# Sequence changes in an antibody against a DUF222 protein

The target is a DUF222 domain-containing protein from Mycobacteriales, or possibly one domain of it: MSAVELLGQAQRILNEPRPDGLSSRMAAFLARQALEQLIEQRCERLGAPVAWASTRSKLVVLRSLDSEEAADSAAIAWNRLSSACHVHAFELQPSAAEVRHLCGVVASLLPA

The starting binder is an antibody Fv with heavy and light variable domains: VH: QVQLQESGPGLVKPSETLSLTCTVSGYSISSGDYENWIRQPFGKGLEWMGYITYKGNTAFNPSLKNRVTISRDTSKNQFSLKLSSVTAADTAVYYCARGEYFNFLGYWGQGTTVTVSS VL: DIQMTQSPSSLSASVGDRVTITCRASQDIFYELNWYQQKPGKAPKLLIYYAKLLQSGVPSRFSGSGSGTDYTFTISSLQPEDIATYFCQQYSDNTYTFGGGTKLEIK

Here is the predicted structure of the unmutated complex.
Amino acid sequence: MSAVELLGQAQRILNEPRPDGLSSRMAAFLARQALEQLIEQRCERLGAPVAWASTRSKLVVLRSLDSEEAADSAAIAWNRLSSACHVHAFELQPSAAEVRHLCGVVASLLPA
Amino acid sequence: QVQLQESGPGLVKPSETLSLTCTVSGYSISSGDYENWIRQPFGKGLEWMGYITYKGNTAFNPSLKNRVTISRDTSKNQFSLKLSSVTAADTAVYYCARGEYFNFLGYWGQGTTVTVSS
Amino acid sequence: DIQMTQSPSSLSASVGDRVTITCRASQDIFYELNWYQQKPGKAPKLLIYYAKLLQSGVPSRFSGSGSGTDYTFTISSLQPEDIATYFCQQYSDNTYTFGGGTKLEIK
């Protein structure tokens, strides 16, 4: 799935008027997958093919080759989405509002 | 090819219930999309009335004061609107539309005019 | 309960002009905004989704931008067939709110 399609699926889940107990975690997982694709693609467009590297390594490369603001925003969003993905089913789920905000940060990395 | 078509009476008396049906072809209304009703008074803007999700859950425009009911019949691939206690202010073109991922309204019916008059 | 303020309510421009229409939300809507064109007597047609993504089959002279509360729709070079009313639509609160519309006319 493309990053746009992954964000679209996250949006569908977040817009459910009666969400189940796992909805925000599923949306966060899809948003994180979209973000990871966009980070990799942006590194590649900047001349640094890093498909084999960890996301943390890709974020370091992005900070070096792109704006520090864009890279730092991506890193914060990735860390928050990763935390949201690791919540167990019986624990407090991430808020839909926080996941919507993080989807917005992911969207800021979409190419024009 | 996806098509939506509104049907129902074009004239409704004040205080009665407006009832419309949207008949859908080219996709199943249980397939993960949202089914919407939108209205537009002549020469005016668009007003979203509500939707029903692929799970059967509903959401409505709060400004319609709980006068709106949306339901579906998946065996007929139809969904319906009821608007209770109508007045002349409810005179409008009524559209059904398919809401897609990113919640955009990608497919619209052609619209049906409903006039509220005694 | 998200209010959408669309401006201007009407606009007159010449063929070839750059046209800009704005929508402002009463709170952050996180790119959850779509743009529609409605020609007289017809149902609205989607042009832009998720604030900035061009729908398939839509000419590239149409674009969207913005973030937070402020969103902009642009026609880079106005064509005669672009006479229409344009609406934004937000969905950030699980309800849909349309802007009041912008009626675009050719001078």

The site comprises target V4, L7, G8, Q11, R12 and N15 in one helical stretch, R100, H101, C103, G104, A107 and S108 in another, and loop residues E16, L110 and P111. Antibody residues are labelled heavy or light and numbered sequentially along each chain.

All structures and effects on binding here are computed, not measured. Each mutant is made from the template, the best design so far, and replaces it only if predicted to bind better.

## Heavy F102R

Heavy F102, in CDR-H3, rests against target V4, L7, G8 and Q11. Does changing it to arginine reduce binding to the target?

Prediction: Yes, it reduces it sharply.

No reliable pose emerges. Valine, leucine and glycine offer a nonpolar surface that suits a flat ring, and arginine probably brings in a charge with nothing to balance it.

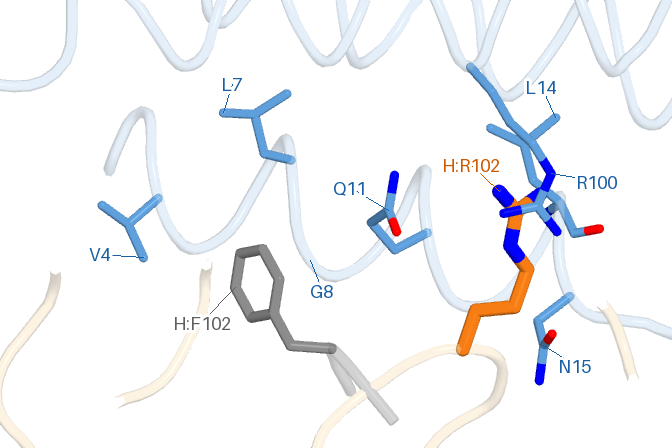
Heavy F102R overlaid on the template's pose near target V4, L7, G8 and Q11, with the old side chain gray, the new one orange and the target's residues blue. These views use one predicted model apiece and draw its polar contacts as dashes; only those that persist from model to model count as bonds in the text.

## Heavy T53N

Heavy T53, in CDR-H2, sits against target P17. Does asparagine here cost us anything in binding?

Prediction: Yes, much of the binding is lost.

The model cannot place this mutant with confidence. Asparagine lacks threonine's methyl group and branched shape, which may matter beside a proline ring or for the conformation of the antibody loop.

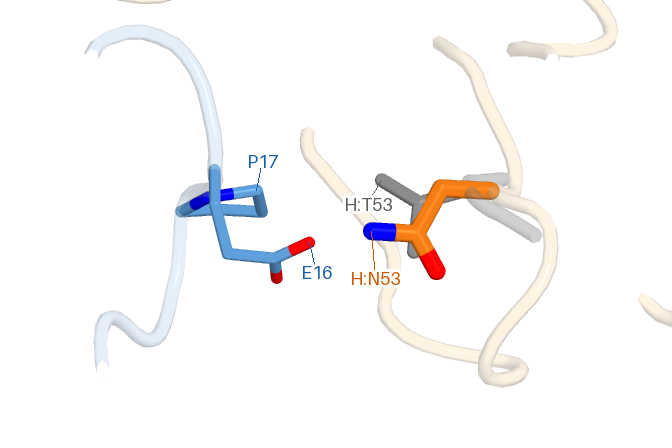
Heavy T53N overlaid on the template's pose beside target E16 and P17.

## Heavy E100Q and light Y31Q

Heavy E100, in CDR-H3, only grazes target R12, while light Y31, in CDR-L1, lies on target G104. How's binding affected by changing both to glutamine?

Prediction: Negatively.

Heavy Q100 gains a backbone hydrogen bond with target R12, but light Q31 hardly reaches G104. Glycine leaves a helix surface open for a broad ring, so losing tyrosine may be the cost. Removing a negative charge near R12 could also contribute.

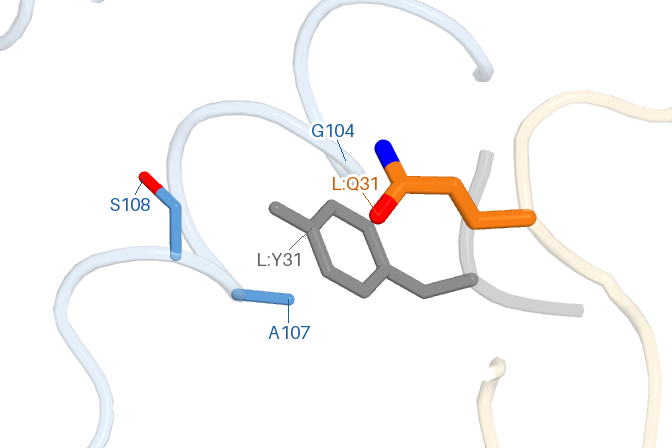
Light Y31Q with target G104, A107 and S108.

## Light Y49Q

Light Y49 is a framework residue in marginal contact with target V4. Does glutamine here reduce binding?

Prediction: Yes, and by a wide margin.

The complex has no dependable pose. So faint a contact does not explain this; the ring may instead support the neighboring binding loops.

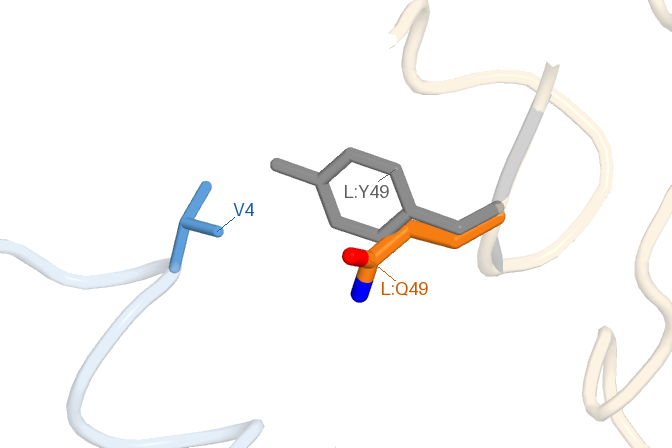
Light Y49Q overlaid on the template's pose near target V4.

## Heavy D33L and A59Y

Heavy D33, in CDR-H1, forms a salt bridge with target R12. Heavy A59, in CDR-H2, just brushes target P17. Do leucine at 33 and tyrosine at 59 cost us anything?

Prediction: Yes, binding is lost.

Heavy L33 scarcely meets R12, and heavy Y59 only skims target N15 and E16. Heavy Y54 gains a hydrogen bond and packing with R12, and light Y50 bonds to target Q11. However, heavy G32 loses its backbone bond to R12, and heavy Y51 and T53 leave P17. The missing salt bridge is one plausible cause among several.

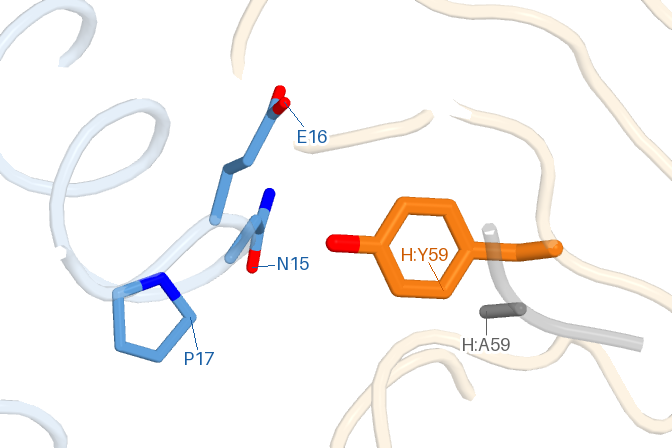
Heavy A59Y with target N15, E16 and P17.

## Heavy F102Y and light S92D

Heavy F102 covers target V4, L7, G8 and Q11. Light S92, in CDR-L3, hydrogen-bonds through its backbone to target R100. How's binding affected by tyrosine and aspartate in their places?

Prediction: Very negatively.

No convincing pose is found. Aspartate near an arginine looks attractive, but the original bond uses the backbone, so the side chain need not point toward R100. Tyrosine may push a hydroxyl into nonpolar surroundings. Either change could be responsible.

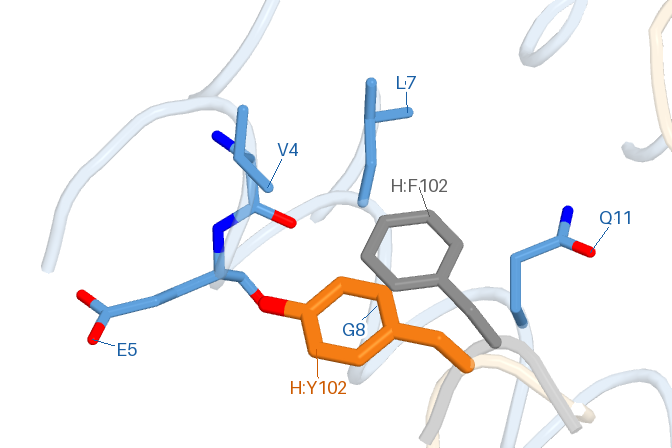
Heavy F102Y overlaid on the template's pose among target V4, E5, L7, G8 and Q11.

## Heavy Y34R and Y54K

Heavy Y34, in CDR-H1, lies against target R12 and hydrogen-bonds to its backbone. Heavy Y54, in CDR-H2, touches R12 only lightly. Does changing them to arginine and lysine reduce binding?

Prediction: No, it increases it. This mutant becomes the template, and both changes carry forward.

Heavy R34 packs against target N15 and bonds to its backbone, while heavy K54 just reaches target E16. Heavy T53 gains a hydrogen bond and packing with E16, and heavy D33 packs against R12. The heavy G32 bond to R12 goes, as does the packing of heavy Y51 and T53 on target P17.

Arginine can reach exposed backbone carbonyls near a helix end, and added positive charge may suit the acidic E16. Neither change is tested alone, so the credit belongs to the pair.

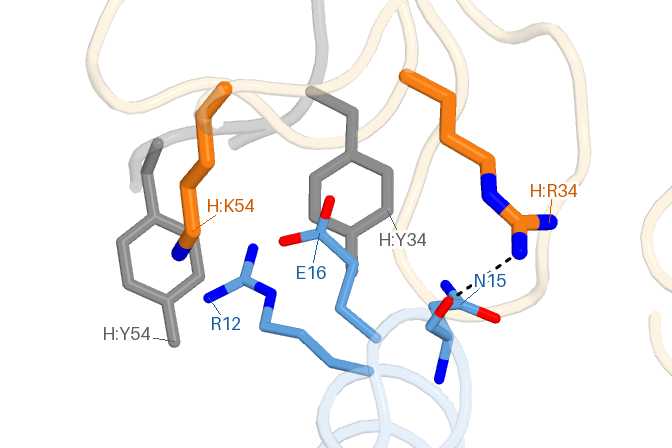
Heavy Y34R and Y54K with target R12, N15 and E16.

## Light Y91N and S92N

In CDR-L3, light Y91 hydrogen-bonds to target Q11, and the backbone of light S92 bonds to target R100. Do two asparagines here cost us anything?

Prediction: Yes, a great deal of binding is lost.

Light N91 makes a backbone bond to R100 but none to Q11, and light N92 retains little contact with R100. Light E32 stops packing against R100, while light K52 gains contact with target S108. Asparagine is probably too short to replace tyrosine's reach to Q11, though the two changes cannot be separated.

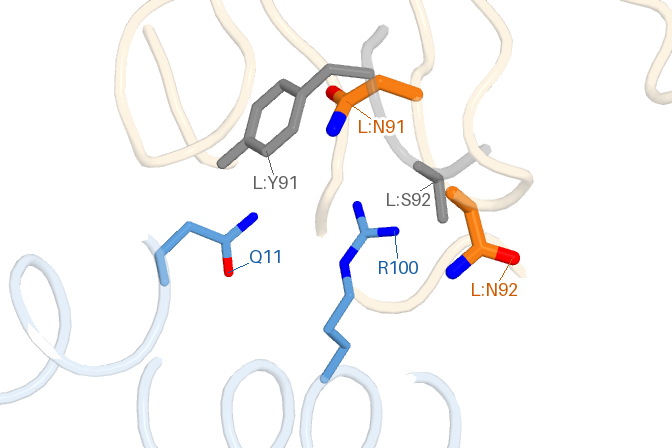
Light Y91N and S92N with target Q11 and R100.

## Heavy N103Y

Heavy N103, in CDR-H3, hydrogen-bonds to target N15. How's binding affected by tyrosine here?

Prediction: Negatively, and severely so.

The model settles on no trustworthy pose. Two small amides can pair at close range, and a bulky ring probably breaks that pairing and crowds the interface.

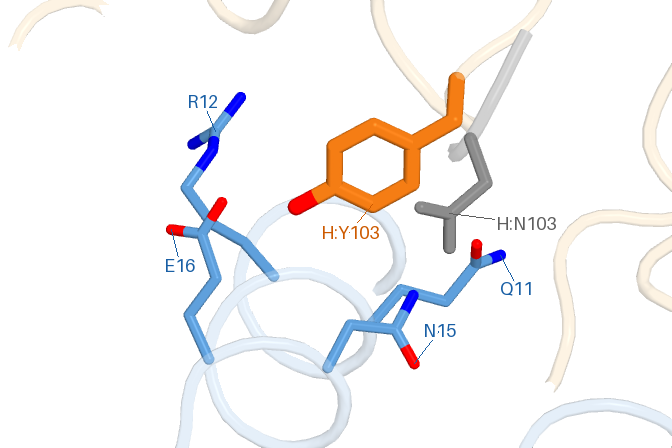
Heavy N103Y with target Q11, R12, N15 and E16.

## Light Y50F

Light Y50, in CDR-L2, packs against target Q11 and A107 and hydrogen-bonds to the backbone of target C103 and G104. Does phenylalanine here reduce binding?

Prediction: Yes, it reduces it greatly.

The pose becomes uncertain. Only the hydroxyl has been removed, which suggests that its bonding to the target backbone helps seat the ring.

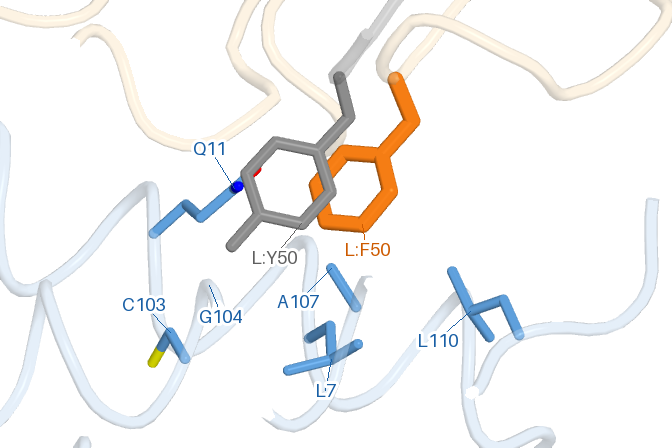
Light Y50F with target L7, Q11, C103, G104, A107 and L110.

## Light Y50V

The template's light Y50 links target Q11 with C103, G104 and A107. Does valine here cost us anything?

Prediction: Yes, the loss of binding is large.

Again there is no reliable pose. Valine lacks both the hydroxyl and the ring's reach. Together with the phenylalanine mutant, this suggests that hydrophobic character alone is insufficient here.

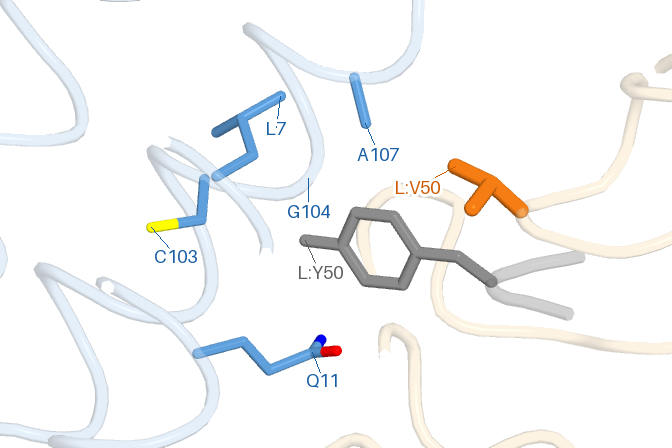
Light Y50V with target L7, Q11, C103, G104 and A107.

## Heavy Y101F and light L53I

Heavy Y101, in CDR-H3, rests on target G8 and R12. Light L53, in CDR-L2, rests on target V4 and L110. How's binding affected by phenylalanine and isoleucine in their places?

Prediction: Strongly negatively.

Both new residues keep the same partners. Elsewhere, heavy D33 stops packing against R12, heavy K55 leaves target E16, and light Y50 loses its bond to target G104. Small differences in shape may shift the whole interface, but the contacts do not clearly explain so large a drop or show which change causes it.

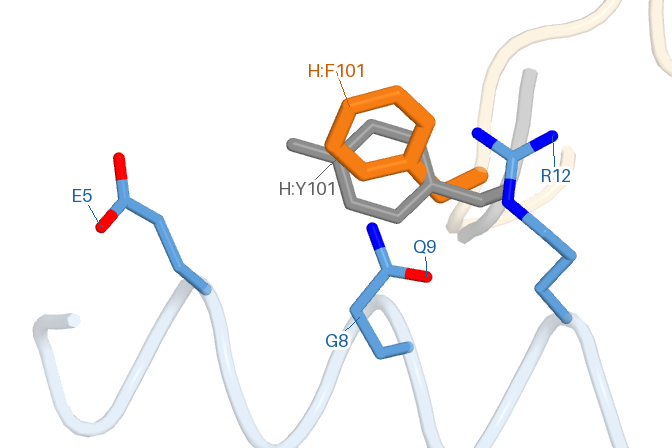
Heavy Y101F with target E5, G8, Q9 and R12.

## Light E32T

Light E32, in CDR-L1, hydrogen-bonds to target Q11 and both packs against and forms a salt bridge with target R100. Does threonine here reduce binding?

Prediction: Yes, it reduces it drastically.

Light T32 keeps only a glancing contact with R100. Light Y91 also loses its bond to Q11, although light Y50 gains one. Short, neutral threonine probably cannot bridge the two helices as glutamate does.

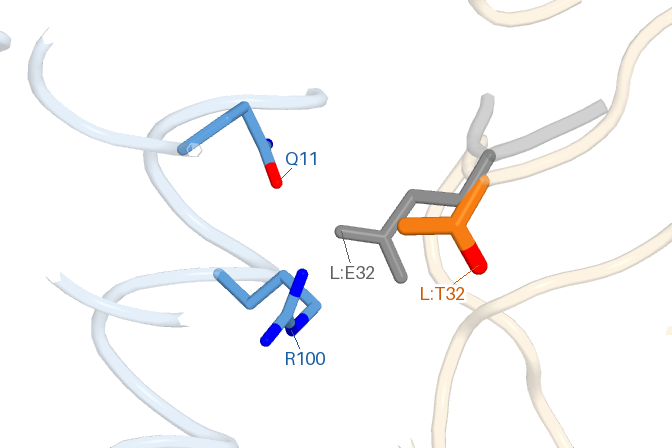
Light E32T with target Q11 and R100.

## Heavy Y101T

Heavy Y101 lies across target G8 and R12. Does the much smaller threonine cost us anything?

Prediction: No, it gains binding. The change carries forward into a new template.

Heavy T101 keeps G8 and gives up R12, and light Y31 gains packing against target A107. Light E32 no longer packs against target R100, and light Y50 loses its bond to target G104, so that particular bond appears dispensable. A compact side chain may let the antibody settle more comfortably, though the contacts alone do not account for the gain.

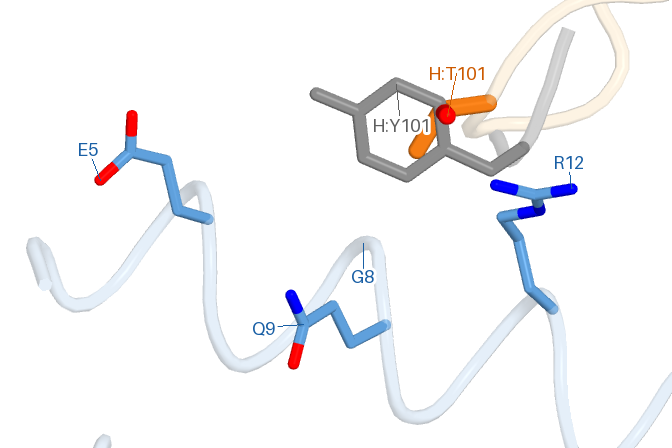
Heavy Y101T with target E5, G8, Q9 and R12.

## Heavy D33H and F102N

Heavy D33 now makes only slight contact with target R12, while heavy F102 still covers target V4, L7, G8 and Q11. How's binding affected by histidine and asparagine in their places?

Prediction: Negatively, to a large degree.

The mutant yields no credible pose. A small polar amide would leave the nonpolar patch poorly covered, consistent with the other heavy F102 mutants, but histidine may share the blame.

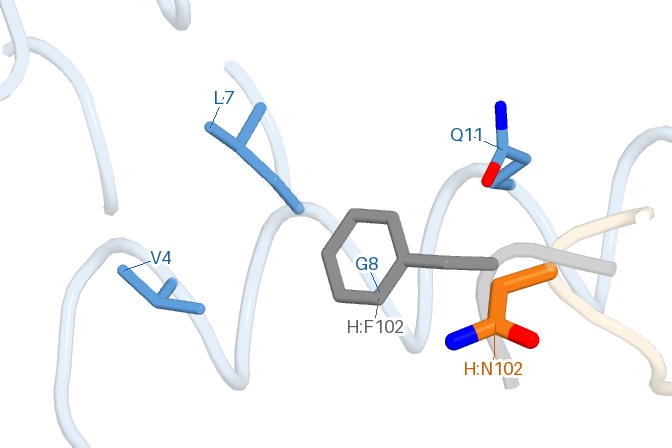
Heavy F102N with target V4, L7, G8 and Q11.

## What the target wants

The best design carries heavy Y34R, Y54K and Y101T. It has a confidently modelled interface and is predicted to bind far better than the starting antibody.

Its sequence is: VH: QVQLQESGPGLVKPSETLSLTCTVSGYSISSGDRENWIRQPFGKGLEWMGYITKKGNTAFNPSLKNRVTISRDTSKNQFSLKLSSVTAADTAVYYCARGETFNFLGYWGQGTTVTVSS VL: DIQMTQSPSSLSASVGDRVTITCRASQDIFYELNWYQQKPGKAPKLLIYYAKLLQSGVPSRFSGSGSGTDYTFTISSLQPEDIATYFCQQYSDNTYTFGGGTKLEIK

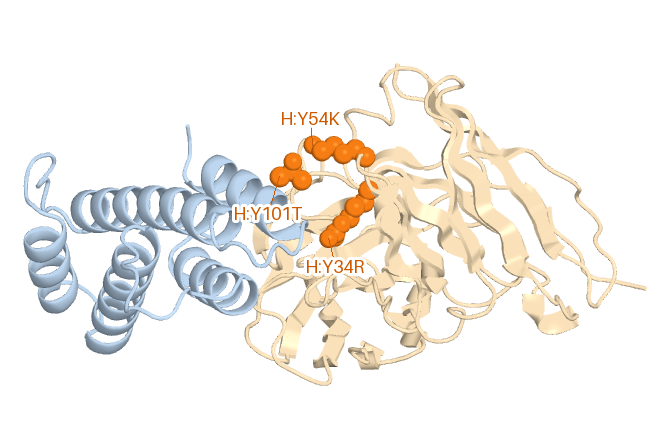
The whole final complex, with the target pale blue, the binder pale orange and the side chains that differ from the start as orange spheres.

The predictions favor phenylalanine at heavy 102 over target V4, L7 and G8, with a compact threonine beside it at heavy 101. They favor long polar side chains around target Q11 and R100: glutamate at light 32 engages both, and tyrosine at light 91 bonds to Q11. Light 50 appears to need a full tyrosine, even though its backbone-directed bonds are absent from the final model. Light Y31 and L53 add packing around target G104, A107 and L110.

Near target N15 and E16, the predictions favor a small amide at heavy 103 and, as a pair, basic residues at heavy 34 and 54.

They argue against charged or more polar replacements at heavy 102, bulk at heavy 103, a short neutral residue at light 32, asparagine at heavy 53 and glutamine at light 49. That last position shows why a residue with little direct contact cannot be assumed free to change.